# Nanobody replacements against a ketosteroid isomerase homolog

The target, a ketosteroid isomerase homolog from Alphaproteobacteria: MSDIAELEAAENARCNALMNNDVDGLAAMLADDLAHVHLNGNVDGKDAYLAGVRDRFRFLSVRRDNLQIRVIGDTAVMIGDLIQQTRTLETNTDFDIKAVTTQVWARQNGKWTLNTCHNALPA

The starting nanobody binder, numbered sequentially along the chain: EVQLVESGGGLVQAGDSLRLSCTASGRTVDYFIIAWFRQAPGKEREFVSVIIPFLGRTDYADSVRGRFSISADSAKNTVYLQMNSLKPEDTAVYYCAVNPTITGGDRSRPDFYDHWGQGTQVTVSS

Modelled complex:
């Protein structure tokens, strides 16, 4: 399987883990030093991000469109659209997001893990 | 389905203040892009202000910056437009409008918004 095909499969698995609330499966896909930059500019590490997935949100749909993937040795940069419907558990309310999301993946021990995820509003 | 009700319009004198309200039903305003537009007689609707409560972001048309402020009250599911130092040129029907998706785009354009209130008249006499 090519690096591009592996990275597409890894991102698809990550989206499915979110939609299934599979926190343990998601954790296995994330680097220990993950940085997740939210749309509002807050930055979570791995534990804080996973706590949010476990305790604060449900991900009703997560889709990536128009992914562009550049592989540079054991590093990959993936950029594309994020279309997401999310539920807050505190208020049981839904909201929709359309963003542009940049991700940096790193190959460690033959496995791609997500190191950085940065969300921005499109222009 | 989102329904919007504006209130707070009226007749005031130049220099006075007035607060407009836009109350939403159904879904919380916290996750909307909410804007005020205004339309003077014989003119096209023009952008006044926008708030995205989820992101803590606000913006204003240059003609009102420094005089108007937009805010949201989650408990009342209401967005406010505080209008200070009113001028006769501010006379218009004021509309609130919503895009229920957090997204990019030109928020100053009326066609960015899916839902509109009925409008409330503001008249500023000299």
């Amino acid at each position: 399987m090519s690096d591009i095909a592996e990275l597409e499969a890894a991102e698809n698995a990550r989206c499915n883990a979110l939609m299934n609330n599979d926190v343990d499966g998601l954790a296995a896909m994330l680097a220990d030093d993950l940085a997740h930059v939210h749309l509002n500019g807050n930055v979570d590490g791995k534990d804080a991000y996973l706590a949010g997935v476990r305790d604060r949100f449900r991900f009703l749909s997560v889709r990536r469109d128009n992914l562009q993937i550049r592989v540079i040795g054991d590093t990959a940069v993936m950029i594309g659209d994020l279309i997401q419907q999310t539920r807050t558990l505190e208020t049981n309310t839904d909201f929709d997001i359309k963003a542009v999301t940049t991700q940096v993946w790193a190959r460690q021990n033959g496995k791609w893990t997500l190191n950085t995820c940065h969300n921005a509003l499109p222009a | 389905e989102v329904q919007l009700v504006e209130s707070g319009g009226g007749l005031v004198q130049a220099g006075d203040s007035l607060r407009l309200s836009c109350t939403a039903s159904g879904r919380t305003v916290d996750y909307f892009i909410i804007a005020w537009f205004r339309q003077a007689p014989g003119k096209e609707r023009e952008f006044v202000s926008v708030i995205i409560p989820f992101l803590g972001r606000t913006d204003y048309a240059d003609s009102v910056r420094g005089r108007f402020s937009i805010s949201a009250d989650s408990a009342k599911n209401t967005v406010y437009l505080q209008m200070n130092s009113l001028k006769p040129e501010d006379t218009a029907v004021y509309y609130c409008a919503v895009n229920p998706t957090i997204t990019g785009g030109d928020r100053s354009r009326p066609d960015f918004y899916d839902h509109w209130g009925q409008g409330t008249q503001v008249t500023v006499s000299s």

All structures here were generated by a model, and their binding effects were computed from those structures rather than measured.

Candidate 1. L55I and T103K in the binder were predicted to weaken binding. In the starting baseline, L55 of CDR2 rested against target L39, N40 and L121, while T103 of CDR3 grazed target K98, L121 and P122. The candidate could not be placed reliably, but a lysine beside target K98 may have brought charge repulsion.

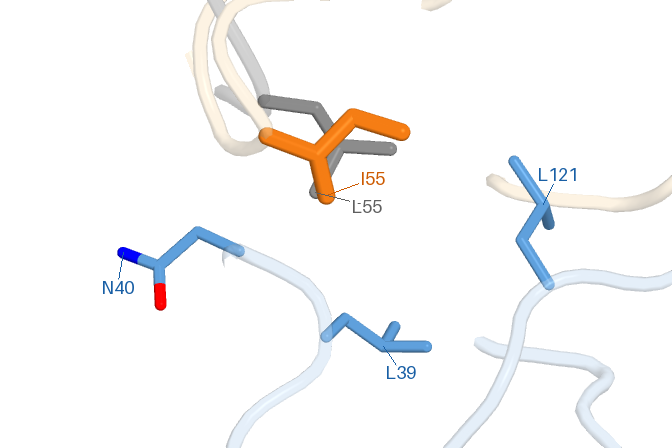
L55I near target L39, N40 and L121, with the old side chain gray, the new one orange and target residues blue. These views use one predicted model apiece and draw its polar contacts as dashes; only those that persist from model to model count as bonds in the text.

Candidate 2. T103D with G105I amounted to a large downgrade in predicted binding. Binder G105 in CDR3 had lain just within reach of target P122 and A123, where isoleucine may have been too bulky. Aspartate could in principle pair with target K98, but no dependable binding geometry emerged to show it.

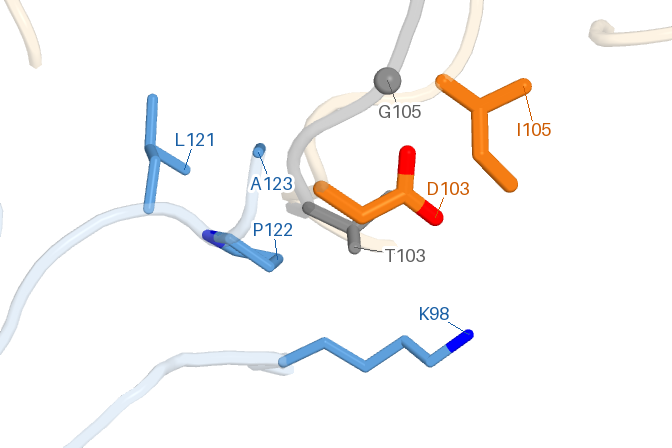
T103D and G105I with target K98, L121, P122 and A123.

Candidate 3. R27K, T28S and Y31S, compared with the baseline, gave far stronger predicted binding. Within CDR1, R27 had only brushed target D94 and F95, whereas K27 formed a salt bridge with target D96. S28 eased away from target T93, and S31 kept tyrosine's contact with target F95 while giving up T88. The smaller side chains may have let the loop bring its positive charge to the aspartate. This became the baseline.

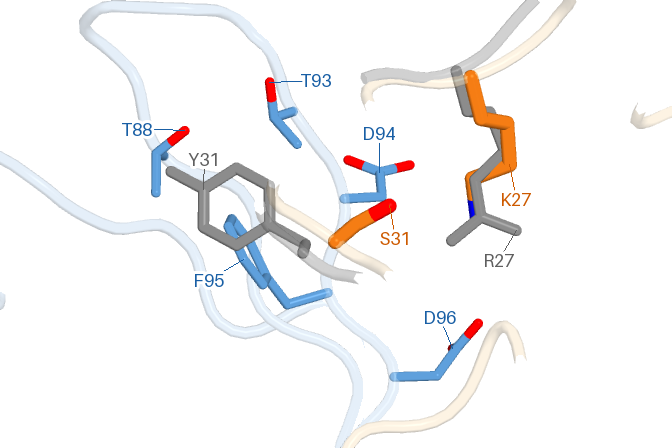
Y31S and R27K with target T88, T93, D94, F95 and D96.

Candidate 4. F54W, R57S and I102H were predicted to weaken binding greatly. In CDR2, binder F54 had leaned on target F95, and R57 had skimmed target L39 and L121. Binder I102 had touched target I97 and made backbone-to-backbone hydrogen bonds with D96 and K98, as neighboring β-strands do. Histidine may have disturbed that pairing, but the new arrangement was too uncertain to tell.

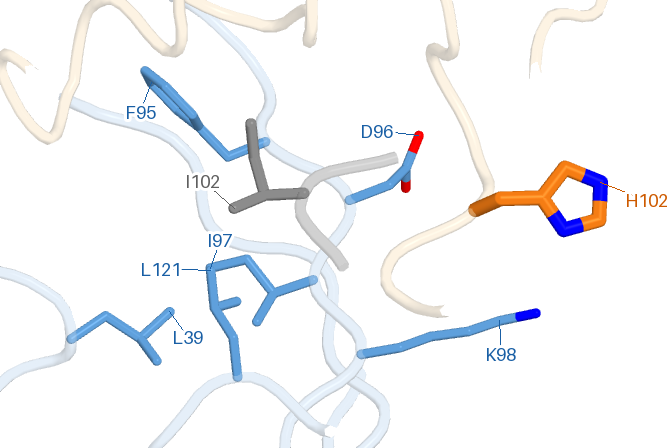
I102H overlaid on the baseline's pose, with target L39, F95, D96, I97, K98 and L121.

Candidate 5. K27R with F32L counted as a predicted upgrade. The restored arginine kept the salt bridge to target D96, so the previous gain had not required lysine. Neither residue at binder position 32 touched the target consistently. Arginine's forked tip pairs well with a carboxylate, and leucine might have reshaped CDR1, but the contacts did not explain the gain. Both were carried into the baseline.

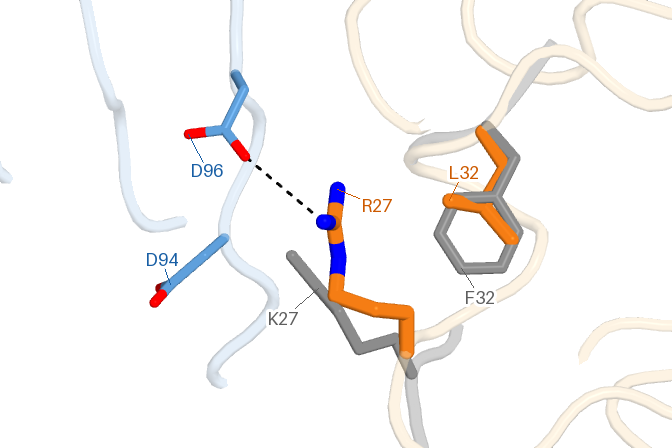
K27R and F32L with target D94 and D96.

Candidate 6. D30S, T103S and G104E, set against the baseline, were far weaker in predicted binding. Binder T103 had been hydrogen-bonded to the backbone of target K98. Binder D30 had lightly touched target F95, and G104 target L121 and P122. The model found no convincing placement. Since serine retains a hydroxyl, the charged glutamate beside nonpolar residues was one plausible cause.

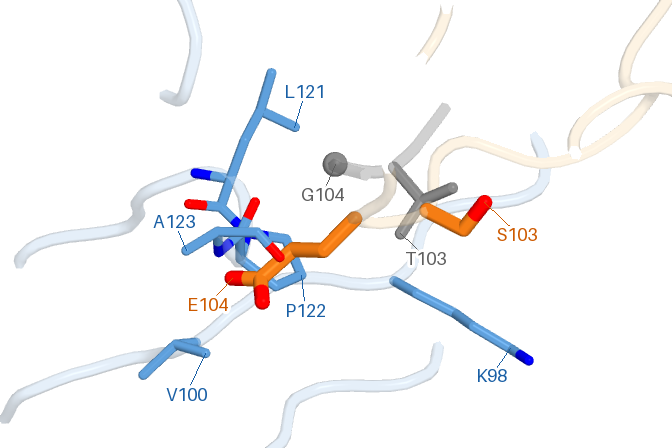
G104E and T103S overlaid on the baseline's pose, with target K98, V100, L121, P122 and A123.

Candidate 7. D30S, G105Y and R107Y sharply weakened predicted binding. All three binder positions had made only glancing contacts, R107 of CDR3 with target L121, yet the candidate had no reliable fit. Replacing G105 may have mattered most, because glycine allows backbone turns that other residues resist.

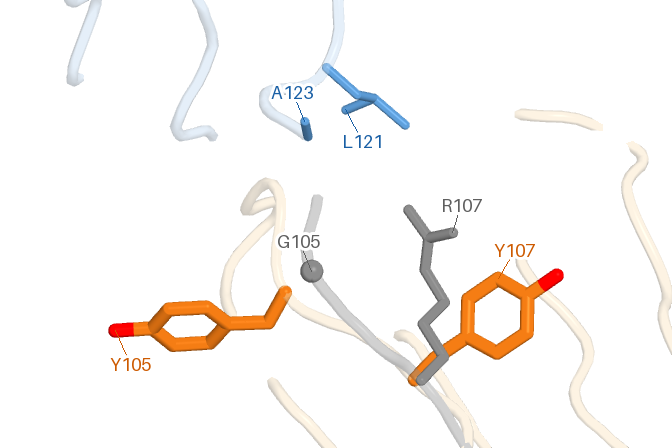
G105Y and R107Y overlaid on the baseline's pose, with target L121 and A123.

Candidate 8. F54R, T103W and G105S were a major downgrade in the prediction. They put a charge where the binder had met the ring of target F95, removed the hydroxyl beside target K98 and again replaced the glycine near target P122. Any of these could have contributed, as the model settled on no trustworthy complex.

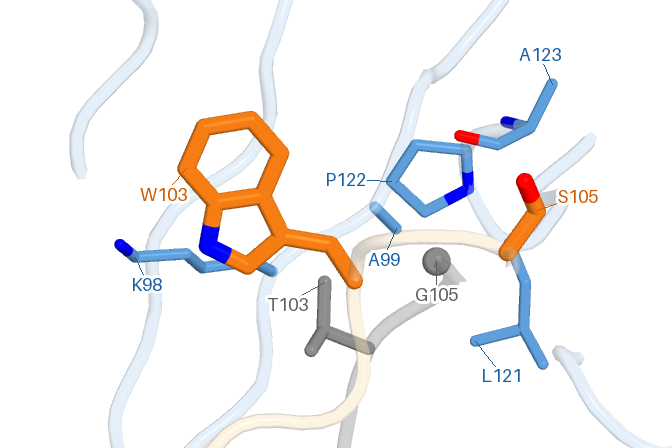
T103W and G105S overlaid on the baseline's pose, with target K98, A99, L121, P122 and A123.

Candidate 9. R27K, F54M and T101D came out far weaker than the baseline in predicted binding. Binder K27 and M54 preserved the contacts with target D96 and F95, respectively. In CDR3, T101 had lain across target D96, I97 and K98. D101 gained a salt bridge to K98 but sat close to the like-charged D96, and binder T103 lost its hydrogen bond. These costs probably outweighed the new ion pair.

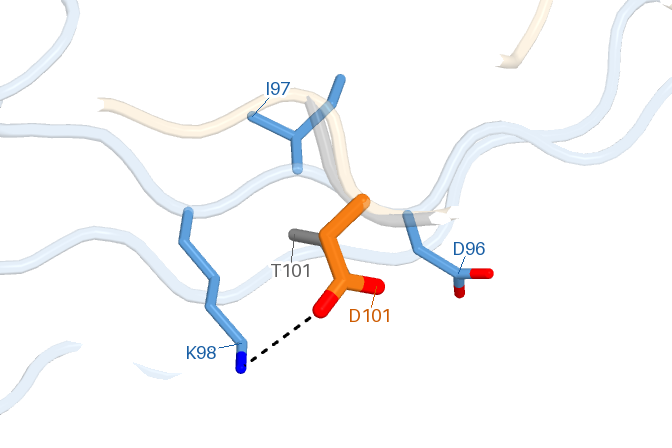
T101D with target D96, I97 and K98.

Candidate 10. L55D, P100H and G104W were predicted to weaken binding substantially. Binder D55 kept target N40 but lost the nonpolar L39 and L121, while H100 in CDR3, like the proline, only grazed target D96. W104 reached target D81, K98, A99 and P122, and binder F54 and R57 gained contacts too. However, the R27 salt bridge and T103 hydrogen bond disappeared, suggesting that the added contacts displaced more useful ones.

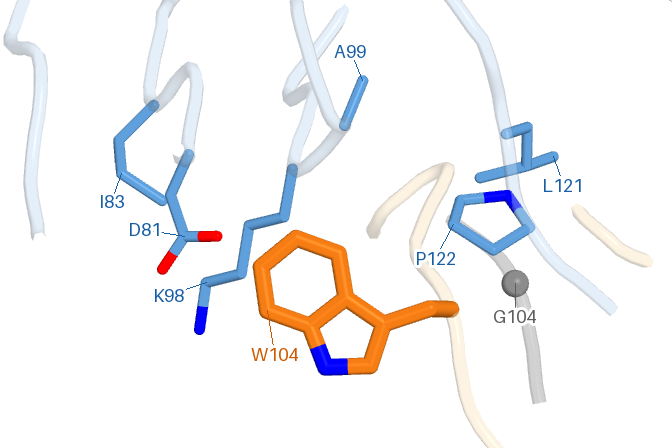
G104W with target D81, I83, K98, A99, L121 and P122.

Candidate 11. S28D, S31Y and F112L made for a predicted downgrade. Binder D28 hydrogen-bonded to target T91, and Y31 regained target T88 alongside F95. Position 112 in CDR3 had no steady contact before or after. Meanwhile, binder R27 lost target D96 and binder F54 lost target F95, perhaps because the larger CDR1 side chains shifted the loops.

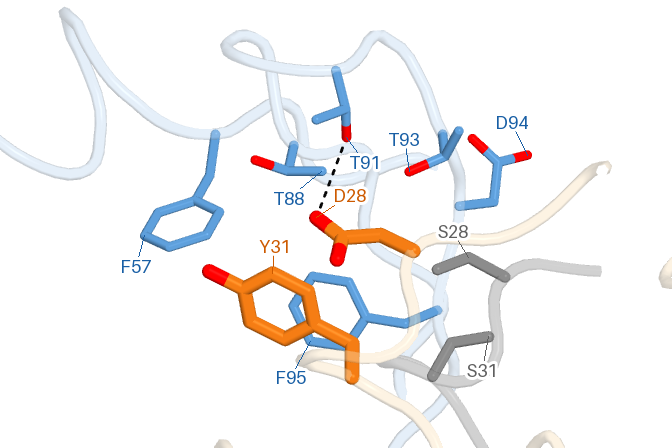
S31Y and S28D with target F57, T88, T91, T93, D94 and F95.

Candidate 12. S31T and G105A, relative to the baseline, gave much weaker predicted binding. Each added only a methyl group. Binder T31 still met target F95, and A105 still skimmed target P122 and A123, so the contacts left this large drop unexplained.

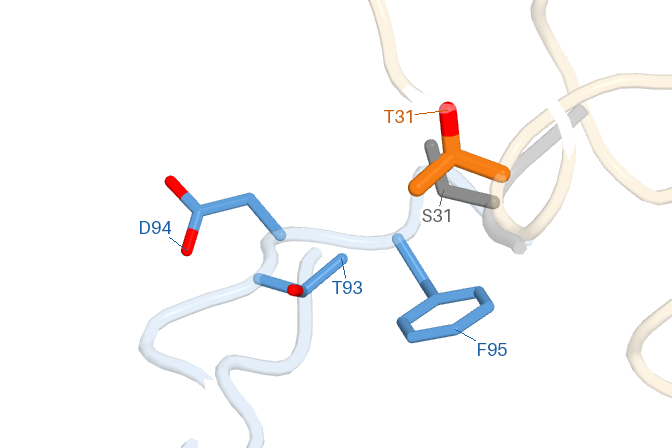
S31T with target T93, D94 and F95.

Candidate 13. T101S and G104S greatly weakened predicted binding. Without threonine's methyl group, binder S101 lost target I97 and only brushed D96 and K98. Binder S104 settled against target P122, but the T103 hydrogen bond vanished. Position 101 seemed to need enough nonpolar bulk to cover the target strand.

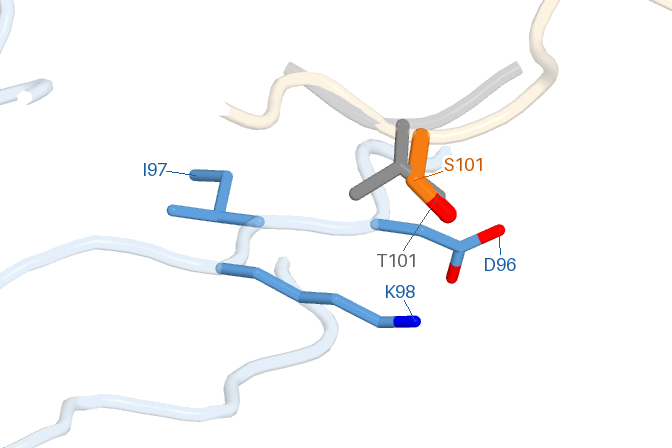
T101S with target D96, I97 and K98.

Candidate 14. L55V with G104S was roughly neutral for predicted binding, and the baseline stayed. The shorter V55 retained only target L39. Binder S104 again met target P122, T103 again lost its hydrogen bond, and T101 lost target I97. In apparent compensation, binder R57 lay against target L121 and hydrogen-bonded to its backbone, while binder I102 reached target F95. That G104S was tolerated here pointed toward T101S as the previous candidate's problem.

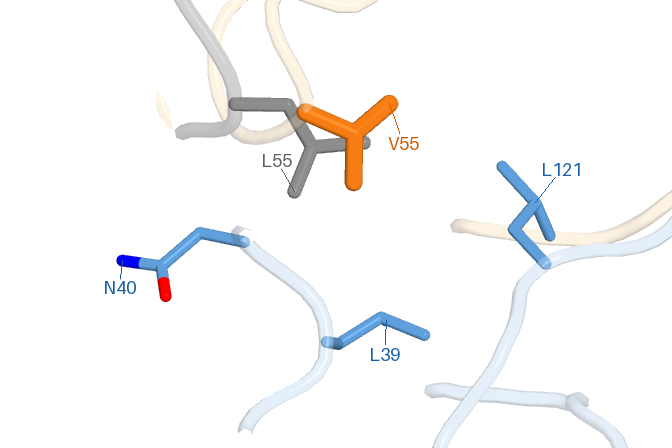
L55V with target L39, N40 and L121.

Candidate 15. R27G, S28Y and G105A fell far below the baseline in predicted binding. Glycine at binder position 27 could not form a salt bridge with target D96, tyrosine added bulk near target T93, and G105 was replaced again. With no credible placement, their effects could not be separated.

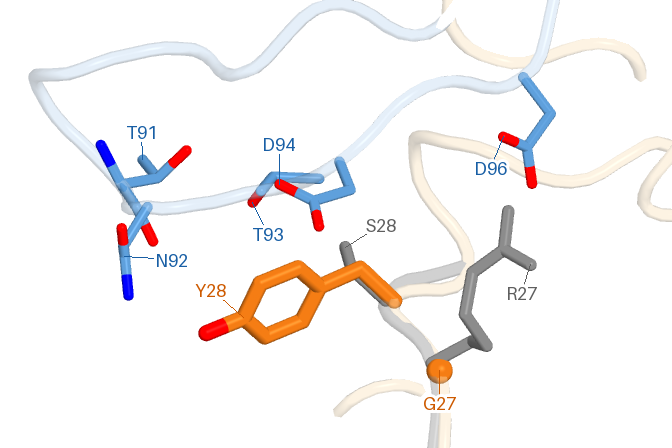
S28Y and R27G overlaid on the baseline's pose, with target T91, N92, T93, D94 and D96.

Candidate 16. F54V and T103I weakened binding in the prediction. Binder V54 still touched target F95. I103 rested on target K98 but, lacking a hydroxyl, no longer hydrogen-bonded to its backbone. Binder I102 gained target L121, while R27 lost its salt bridge and T101 lost target I97. The new nonpolar contacts apparently did not repay those losses.

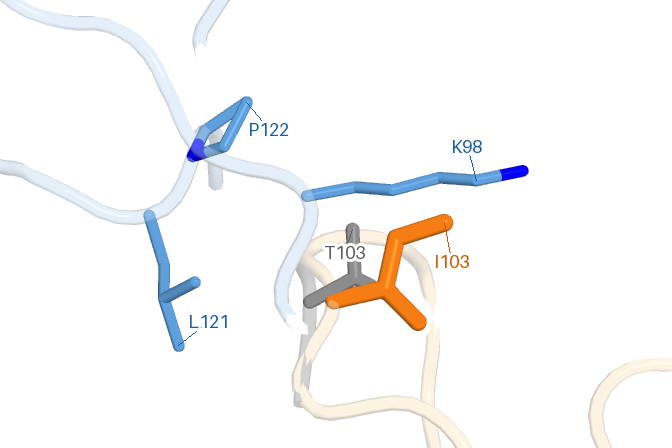
T103I with target K98, L121 and P122.

Candidate 17. F54L, T101I and R107Y were an upgrade to predicted binding. Binder L54 kept the contact with target F95, showing that it needed no aromatic partner, and Y107 grazed target L121 as arginine had. I101 lay against target D96 and K98, though no longer I97. Isoleucine may have covered the carbon portions of those side chains better, but the contacts changed too little to settle the cause. All three entered the baseline.

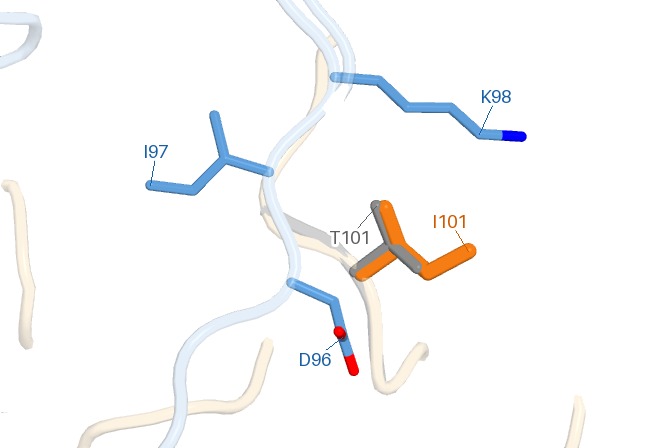
T101I with target D96, I97 and K98.

Candidate 18. S31F, I101T and I102V, measured against the baseline, were predicted to bind far more weakly. Binder F31 reached target T88 as well as F95, but binder L54 lost F95, possibly crowded out by the new ring. T101 regained target I97, and V102 kept the backbone hydrogen bonds to target D96 and K98. Preserving the strand pairing was evidently not enough.

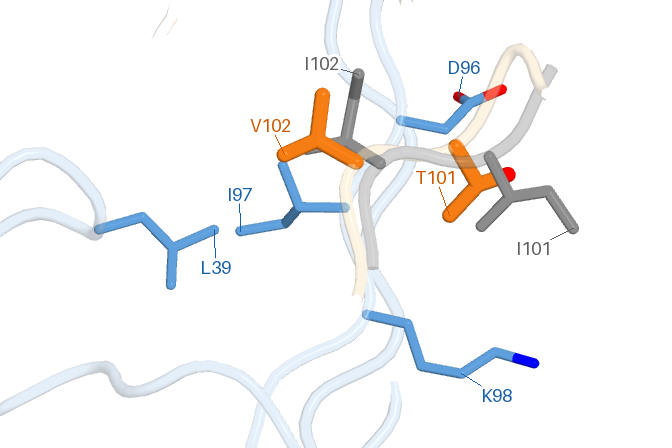
I102V and I101T with target L39, D96, I97 and K98.

The best design overall was candidate 17. It carried T28S, Y31S, F32L, F54L, T101I and R107Y, had a confidently modelled interface, and was predicted to bind far more strongly than the starting nanobody.

Its sequence: EVQLVESGGGLVQAGDSLRLSCTASGRSVDSLIIAWFRQAPGKEREFVSVIIPLLGRTDYADSVRGRFSISADSAKNTVYLQMNSLKPEDTAVYYCAVNPIITGGDYSRPDFYDHWGQGTQVTVSS

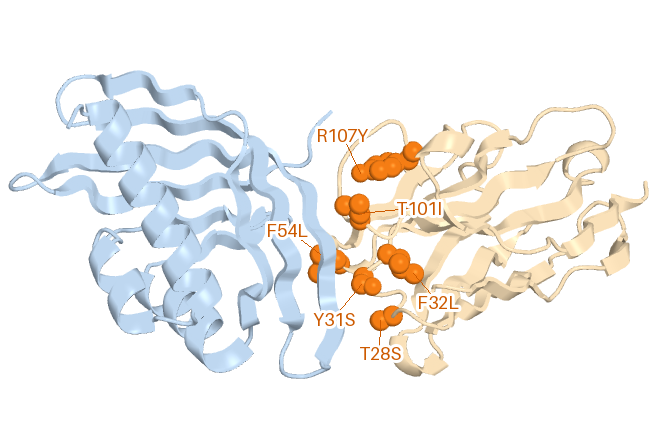
The whole final complex, with the target pale blue, the binder pale orange and side chains that differ from the start as orange spheres.

The predictions favored a binder built around the target strand from F95 to K98. Binder I102 paired its backbone with target D96 and K98, flanked by a nonpolar, branched I101 and by T103, whose hydroxyl suited the backbone of K98. A positive side chain at binder position 27 paired with target D96. Target F95 was best served by a small S31 and a nonpolar L54, while binder L55 covered target L39, N40 and L121.

The predictions disfavored aspartate or serine at binder position 101, larger residues at 28 and 31, charged or bulky residues at 104, and replacements of T103 or I102. Every candidate that replaced G105 fared far worse, despite that residue's slight contact. Because replacements always came in groups, these preferences remained inferences. Most broadly, the predictions did not reward extra contacts that came at the cost of the salt bridge to target D96 or the fit against target F95.